Scientist: A histidine sits in a loop of our target, a cupin from Capnocytophaga, beside strands bearing valines, leucines and a methionine. We have a 93-residue minibinder aimed at that site.

The target sequence is: MMTASMLKDVTYKDDKPNVEVILETEFTKEVRIAFKEGQIMKRHKAPRAIVVQVLEGKINFEVGETIYQLNKGDFITLKATIVHELKALENSVVRLSLSKYETQEIEKSKK

The starting binder is: SKYSRMLASLVNALSERNYDGVANFAHVVALQQGDPEQSEALAKKLVKAIDLVDDYKEGKITPENVAKFIKKVLKKYGMDVDFDELVEELKKQ

Modelled complex:
Amino acid sequence: MMTASMLKDVTYKDDKPNVEVILETEFTKEVRIAFKEGQIMKRHKAPRAIVVQVLEGKINFEVGETIYQLNKGDFITLKATIVHELKALENSVVRLSLSKYETQEIEKSKK
Amino acid sequence: SKYSRMLASLVNALSERNYDGVANFAHVVALQQGDPEQSEALAKKLVKAIDLVDDYKEGKITPENVAKFIKKVLKKYGMDVDFDELVEELKKQ
């Protein structure tokens, strides 16, 4: 059993979002991303499915041509193939939950 | 050092031939460096160490050989890890 906090001892960087692994479980890597207002996590995709949750502040979460404005307590889930970008509209703390397992993926048989 | 838990996670993934674990580690490093688009390139380089760890376990090379490769790759992507700490983590495998 392990406990941790995304909101304790938060620090920010001036030139980029501050990314820190807070806890690692058997099934997820739990990452905190601290954004100063205006900071951007540029367009990318994760190698596995994610949950992105706003714990403090306000994030514009862009997927394709759609921007989802996420407030404190809101979250979004994405498959690995989905390209996304985050922009902080104010100082924000974001939880990134990165999956370790592909529970719905069926290994293809090779002959 | 400040990377000790991350290094343990990486070395365990390499030792278990866990490609997804290596990819997740690389993603976090790329995010930390502000260059998330480099995640796949870093992962591709780090997966080469899977076979090096196997070679070390088979007595073909030393843990220092493996650590030298891993440290060089990580430093190129902005993560400067302690060589001796990495060697000690590898020796646990």

How should I read the comparisons?

Colleague: Every structure and outcome here is computed, and none rests on a measured affinity. Each trial makes one mutation in the running best and is compared with it.

Scientist: The first trial is L31H, in the binder's second helix. What happens?

Colleague: Computed binding drops sharply. The leucine lies against the target's V19, M41 and that histidine, H44. With the mutation, the binder has no reliable placement, so I can only infer that a polar ring suits this largely hydrophobic patch poorly.

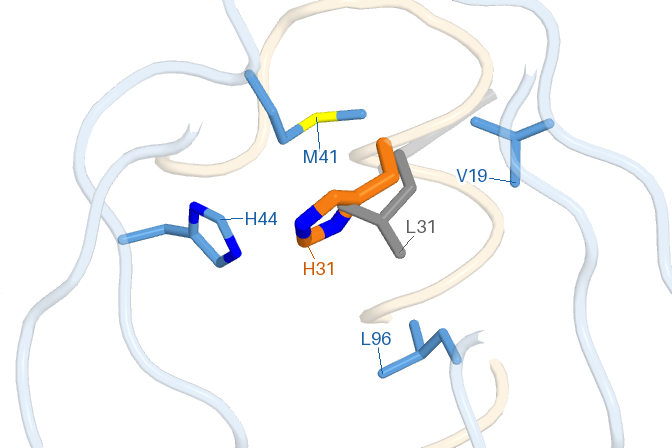
L31H with target V19, M41, H44 and L96, showing the old side chain in gray, the new in orange and target residues in blue. The close-ups each come from a single predicted structure, whose polar contacts are dashed; the text goes by what most predictions agree on, which may be fewer bonds.

Scientist: What about L31Y?

Colleague: It falls far behind in the prediction. The docking is too uncertain to give contacts, but tyrosine may be too bulky for the space leucine fills.

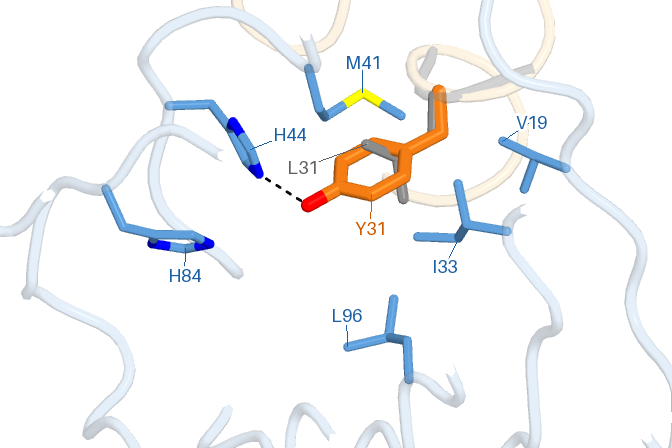
L31Y among target V19, M41, H44 and H84.

Scientist: And L31V?

Colleague: Predicted binding is much weaker, again without a trustworthy arrangement. Valine is hydrophobic, but it is shorter and branches next to the backbone, so it may not reach the patch.

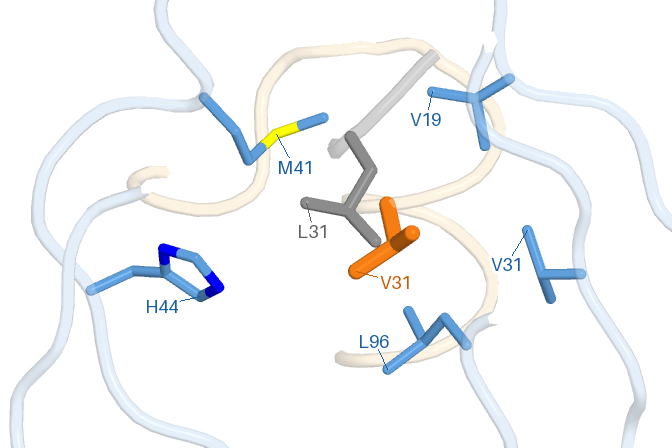
L31V with target V19, M41 and H44.

Scientist: How does L31M fare?

Colleague: It comes out about level in the prediction, so leucine stays. Methionine keeps the target's V19 and M41 and trades H44 for L96. The backbone of binder G34 gains a hydrogen bond to target K42, while binder N24 loses contact with target R48. A flexible hydrophobic chain seems an adequate substitute.

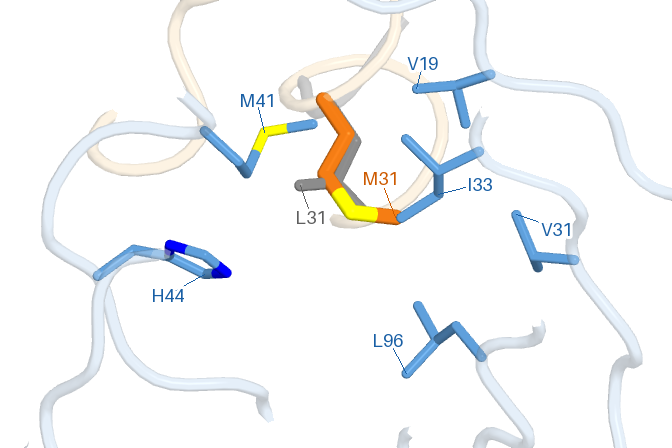
L31M near target V19, M41, H44 and L96.

Scientist: In the binder's third helix, what does P36Q do?

Colleague: Computed binding goes down. Proline rests on target M41, K42 and H44, whereas glutamine touches only M41 and H44. The neighbouring binder D35 also loses its salt bridge to K42, suggesting that the rigid proline helps position it.

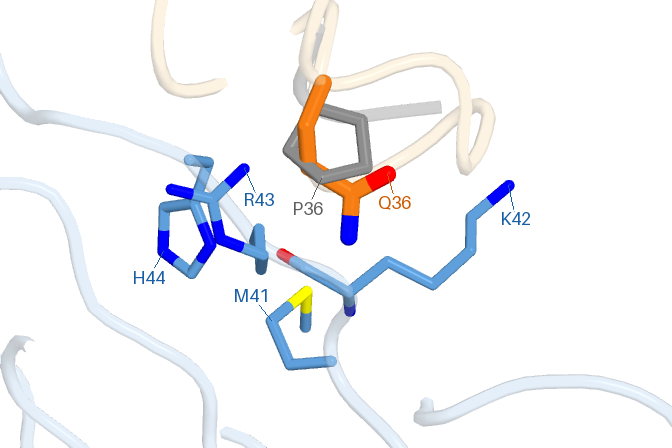
P36Q beside target M41, K42 and H44.

Scientist: And V28Y, in the second helix?

Colleague: It underperforms badly in silico. Tyrosine keeps valine's contacts with target V21 and K29 and adds target V31. However, binder S9 loses its hydrogen bond to target E24, and binder N24 loses both target L98 and its hydrogen bond to the S99 backbone. The large ring probably displaces those neighbours.

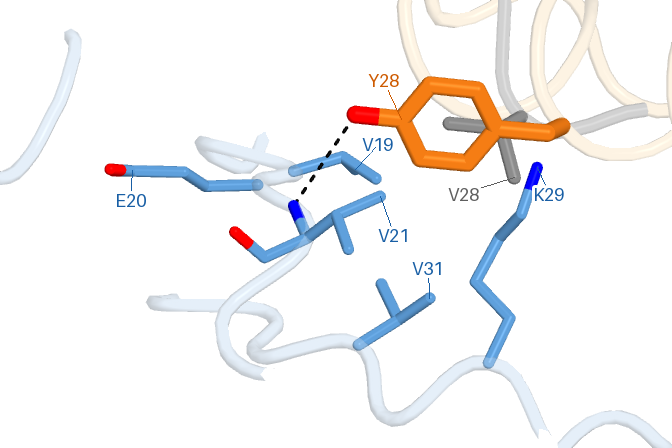
V28Y with target V21, K29 and V31.

Scientist: What comes of P36A?

Colleague: It is predicted to destabilize the complex greatly. Of proline's three target partners, alanine keeps only H44. Binder L31 loses target H44, and binder D35 again loses target K42. Alanine seems to supply neither the ring's surface nor its backbone constraint.

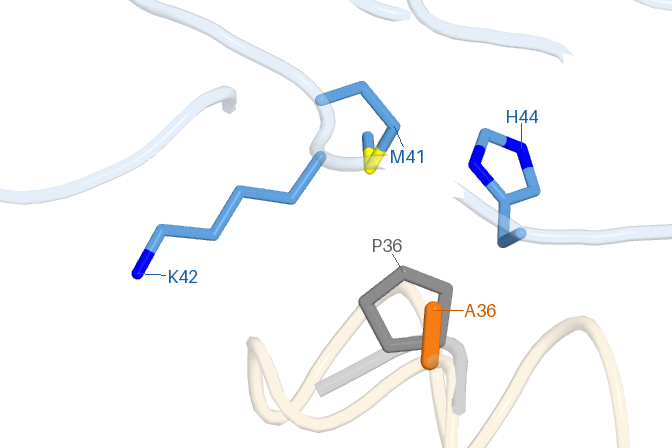
P36A next to target M41, K42 and H44.

Scientist: What about M6Q, in the binder's first helix?

Colleague: Predicted binding is stronger, and this becomes the running best. Methionine has no consistent partner, while glutamine settles against target V21. Binder R5 also gains a hydrogen bond to the V21 backbone. The first helix may sit more closely along that strand.

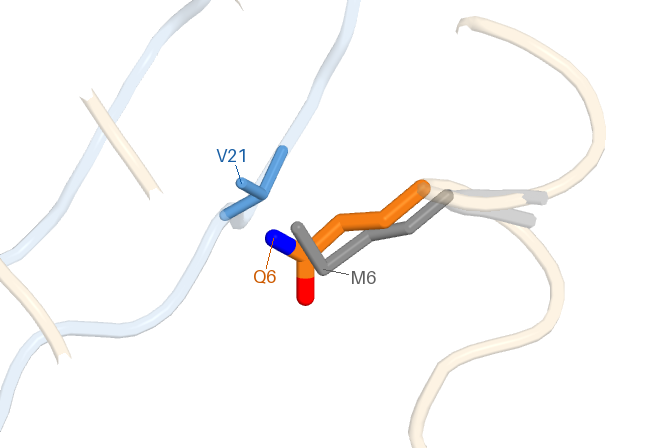
M6Q beside target V21.

Scientist: With Q6 in place, how does Q32V do in the second helix?

Colleague: Computed binding goes down steeply. Both side chains touch target V19, but valine cannot make glutamine's hydrogen bond to its backbone. Binder R5 and S9 lose hydrogen bonds to target V21 and K29, and binder D20 loses its salt bridge to target R48. New backbone hydrogen bonds, from binder D20 and Q33 to target R48 and K16, apparently cannot compensate. I infer that the glutamine anchors the helix to the strand.

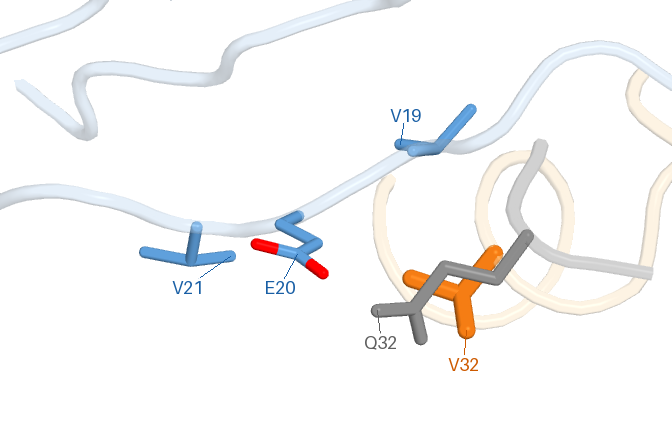
Q32V with target V19, E20 and V21.

Scientist: Returning to binder position 31, what about L31F?

Colleague: It comes out far behind in the prediction, with no dependable pose to replace leucine's contacts. Phenylalanine has no polar group, so the three aromatic results together suggest a problem of shape.

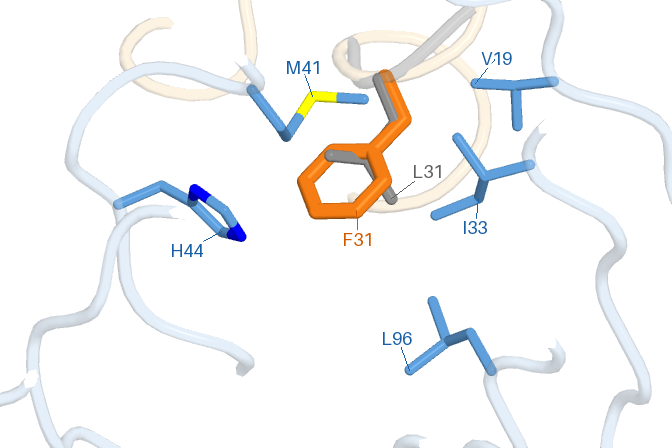
L31F among target V19, M41, H44 and L96.

Scientist: And R5K, in the first helix?

Colleague: Computed binding is essentially unchanged, and arginine stays. Lysine gives up the hydrogen bond to target V21's backbone and only grazes target I22. That bond therefore seems unlikely to explain the gain from M6Q.

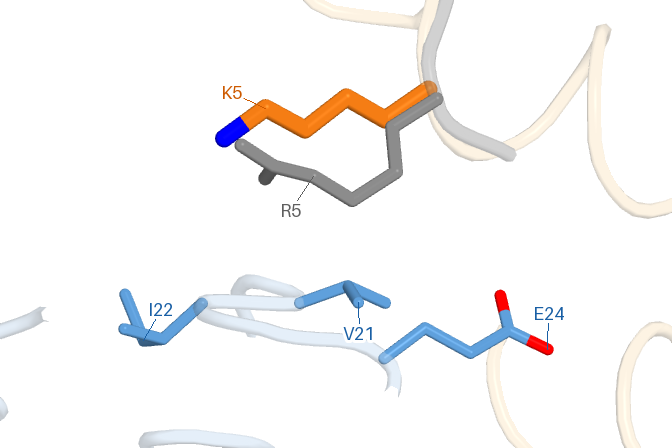
R5K near target V21, I22 and E24.

Scientist: Next door, what does Q6W do?

Colleague: It underperforms in silico. Tryptophan touches target V21 just as glutamine does, so the contacts don't explain the difference.

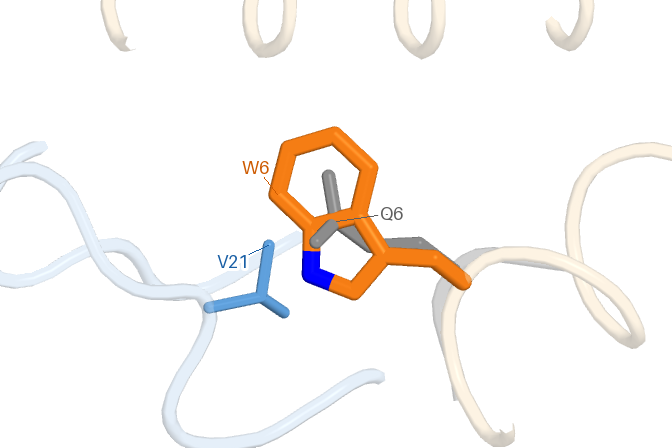
Q6W beside target V21.

Scientist: How about L31S?

Colleague: Predicted binding is far weaker. Serine retains only V19 from leucine's target patch. Binder G34 gains a backbone hydrogen bond to target K42, and binder R5 loses its bond to target V21. A small polar side chain probably leaves the hydrophobic surface poorly covered.

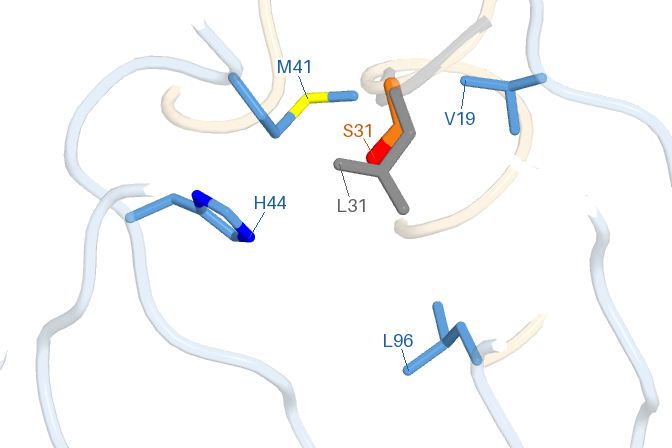
L31S with target V19, M41 and H44.

Scientist: And Q6L?

Colleague: Computed binding goes down. Leucine also meets target V21, and binder V28 gains contact there too, so the contacts give no clear cause. Since glutamine outperforms methionine, tryptophan and leucine in silico, this position may prefer a polar tip.

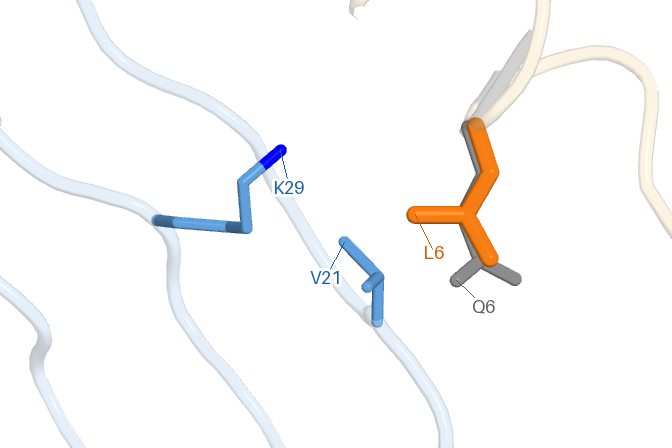
Q6L near target V21 and K29.

Scientist: What happens with H27Y, in the second helix?

Colleague: It is predicted to stabilize the complex, and joins Q6 in the running best. Histidine lies against target A46 and P47. Tyrosine keeps both, extends to target H44 and L98, and hydrogen-bonds to H44. Its longer ring and hydroxyl seem well matched to a surface mixing hydrophobic and polar groups.

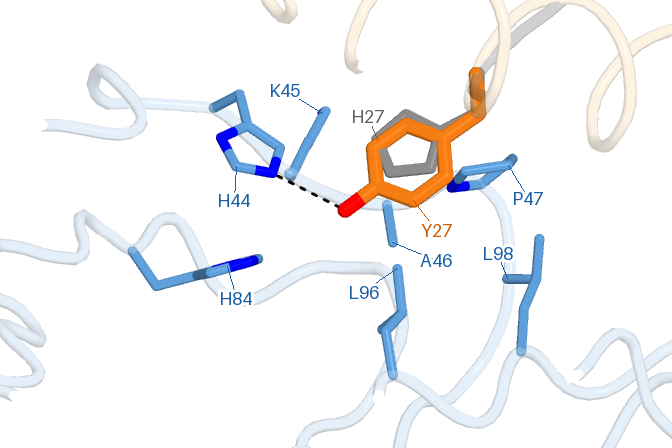
H27Y among target H44, A46, P47 and L98.

Scientist: On that background, what about P36L?

Colleague: It comes out behind in the prediction. Leucine keeps all three of proline's target partners, while binder V28 gains target K29 and binder Q33 gains a backbone hydrogen bond to target K16. Yet binder D35 and E37 both lose their salt bridges to target K42. Every replacement for this proline breaks the D35 bridge, which suggests it holds the local backbone in shape.

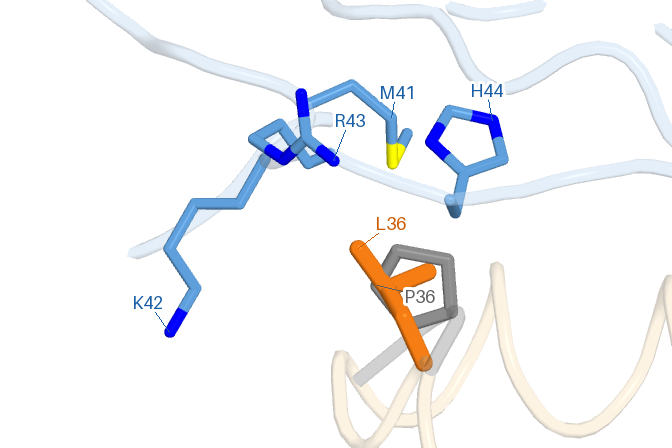
P36L against target M41, K42 and H44.

Scientist: And N24F, in the second helix?

Colleague: Predicted binding is weaker. Phenylalanine keeps target L98 and adds P47, R48 and K100, but lacks asparagine's hydrogen bond to the target's S99 backbone. Binder V28 gains target V21, while binder S9, A23 and Y27 lose target K29, P47 and L98, respectively. The ring seems to gain surface at its neighbours' expense.

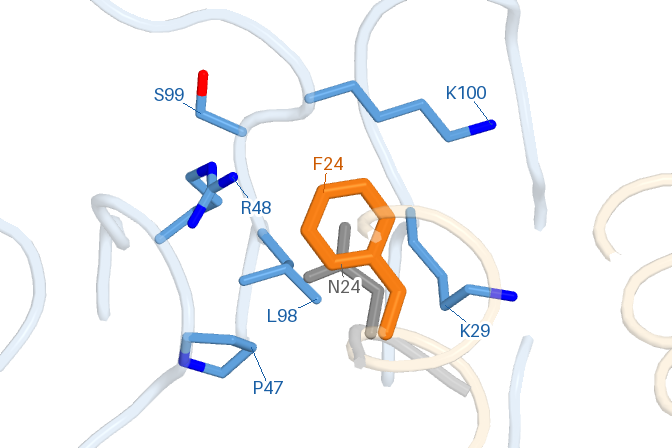
N24F with target P47, R48, L98, S99 and K100.

Scientist: What does R5A do?

Colleague: Computed binding holds about steady, so arginine remains. In this background it only brushes target I22, and alanine has no lasting contact. As with lysine, the result suggests this side chain contributes little.

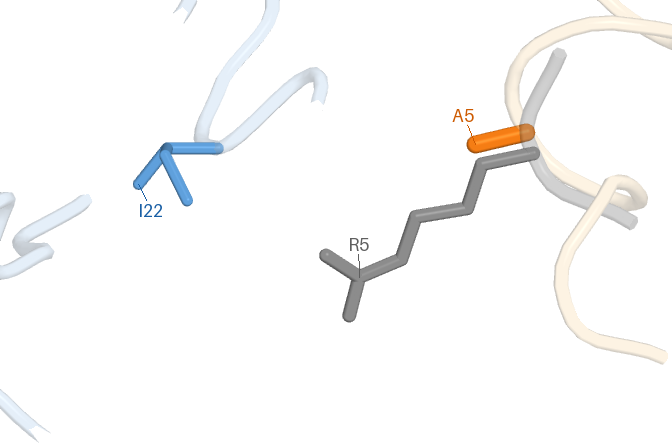
R5A near target I22.

Scientist: Which design is best overall?

Colleague: The one carrying M6Q/H27Y. Its predicted binding is much stronger than the starting design's, and its interface is modelled with confidence.

Its sequence is: SKYSRQLASLVNALSERNYDGVANFAYVVALQQGDPEQSEALAKKLVKAIDLVDDYKEGKITPENVAKFIKKVLKKYGMDVDFDELVEELKKQ

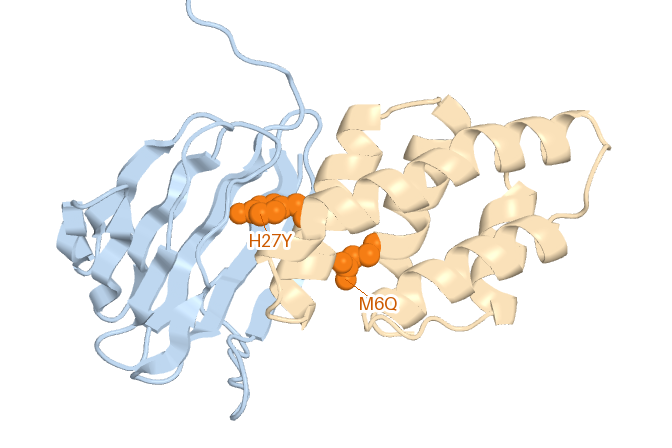
The final complex, with the target in pale blue, the binder in pale orange and the side chains at M6Q/H27Y as orange spheres.

Scientist: So what does this target want from a binder?

Colleague: The predictions favor an interface centred on the binder's second helix. Position 31 takes leucine or methionine against target V19 and M41, and position 27 takes tyrosine reaching target H44, A46, P47 and L98. Binder N24 and Q32 supply amides that hydrogen-bond to the target backbone at S99 and V19. On the flanks, the predictions favor glutamine at binder position 6, against target V21, and proline at 36, between the acidic residues that pair with target K42. Binder S9, D20 and A23 also contact the target but are untested, while position 5 tolerates lysine or alanine.

They disfavor aromatic or short side chains at binder position 31, a bulky ring at 28, hydrophobic replacements for the amides at 6, 24 and 32, and loss of the proline. Extra contacts appear most useful when the surrounding hydrogen bonds and salt bridges survive.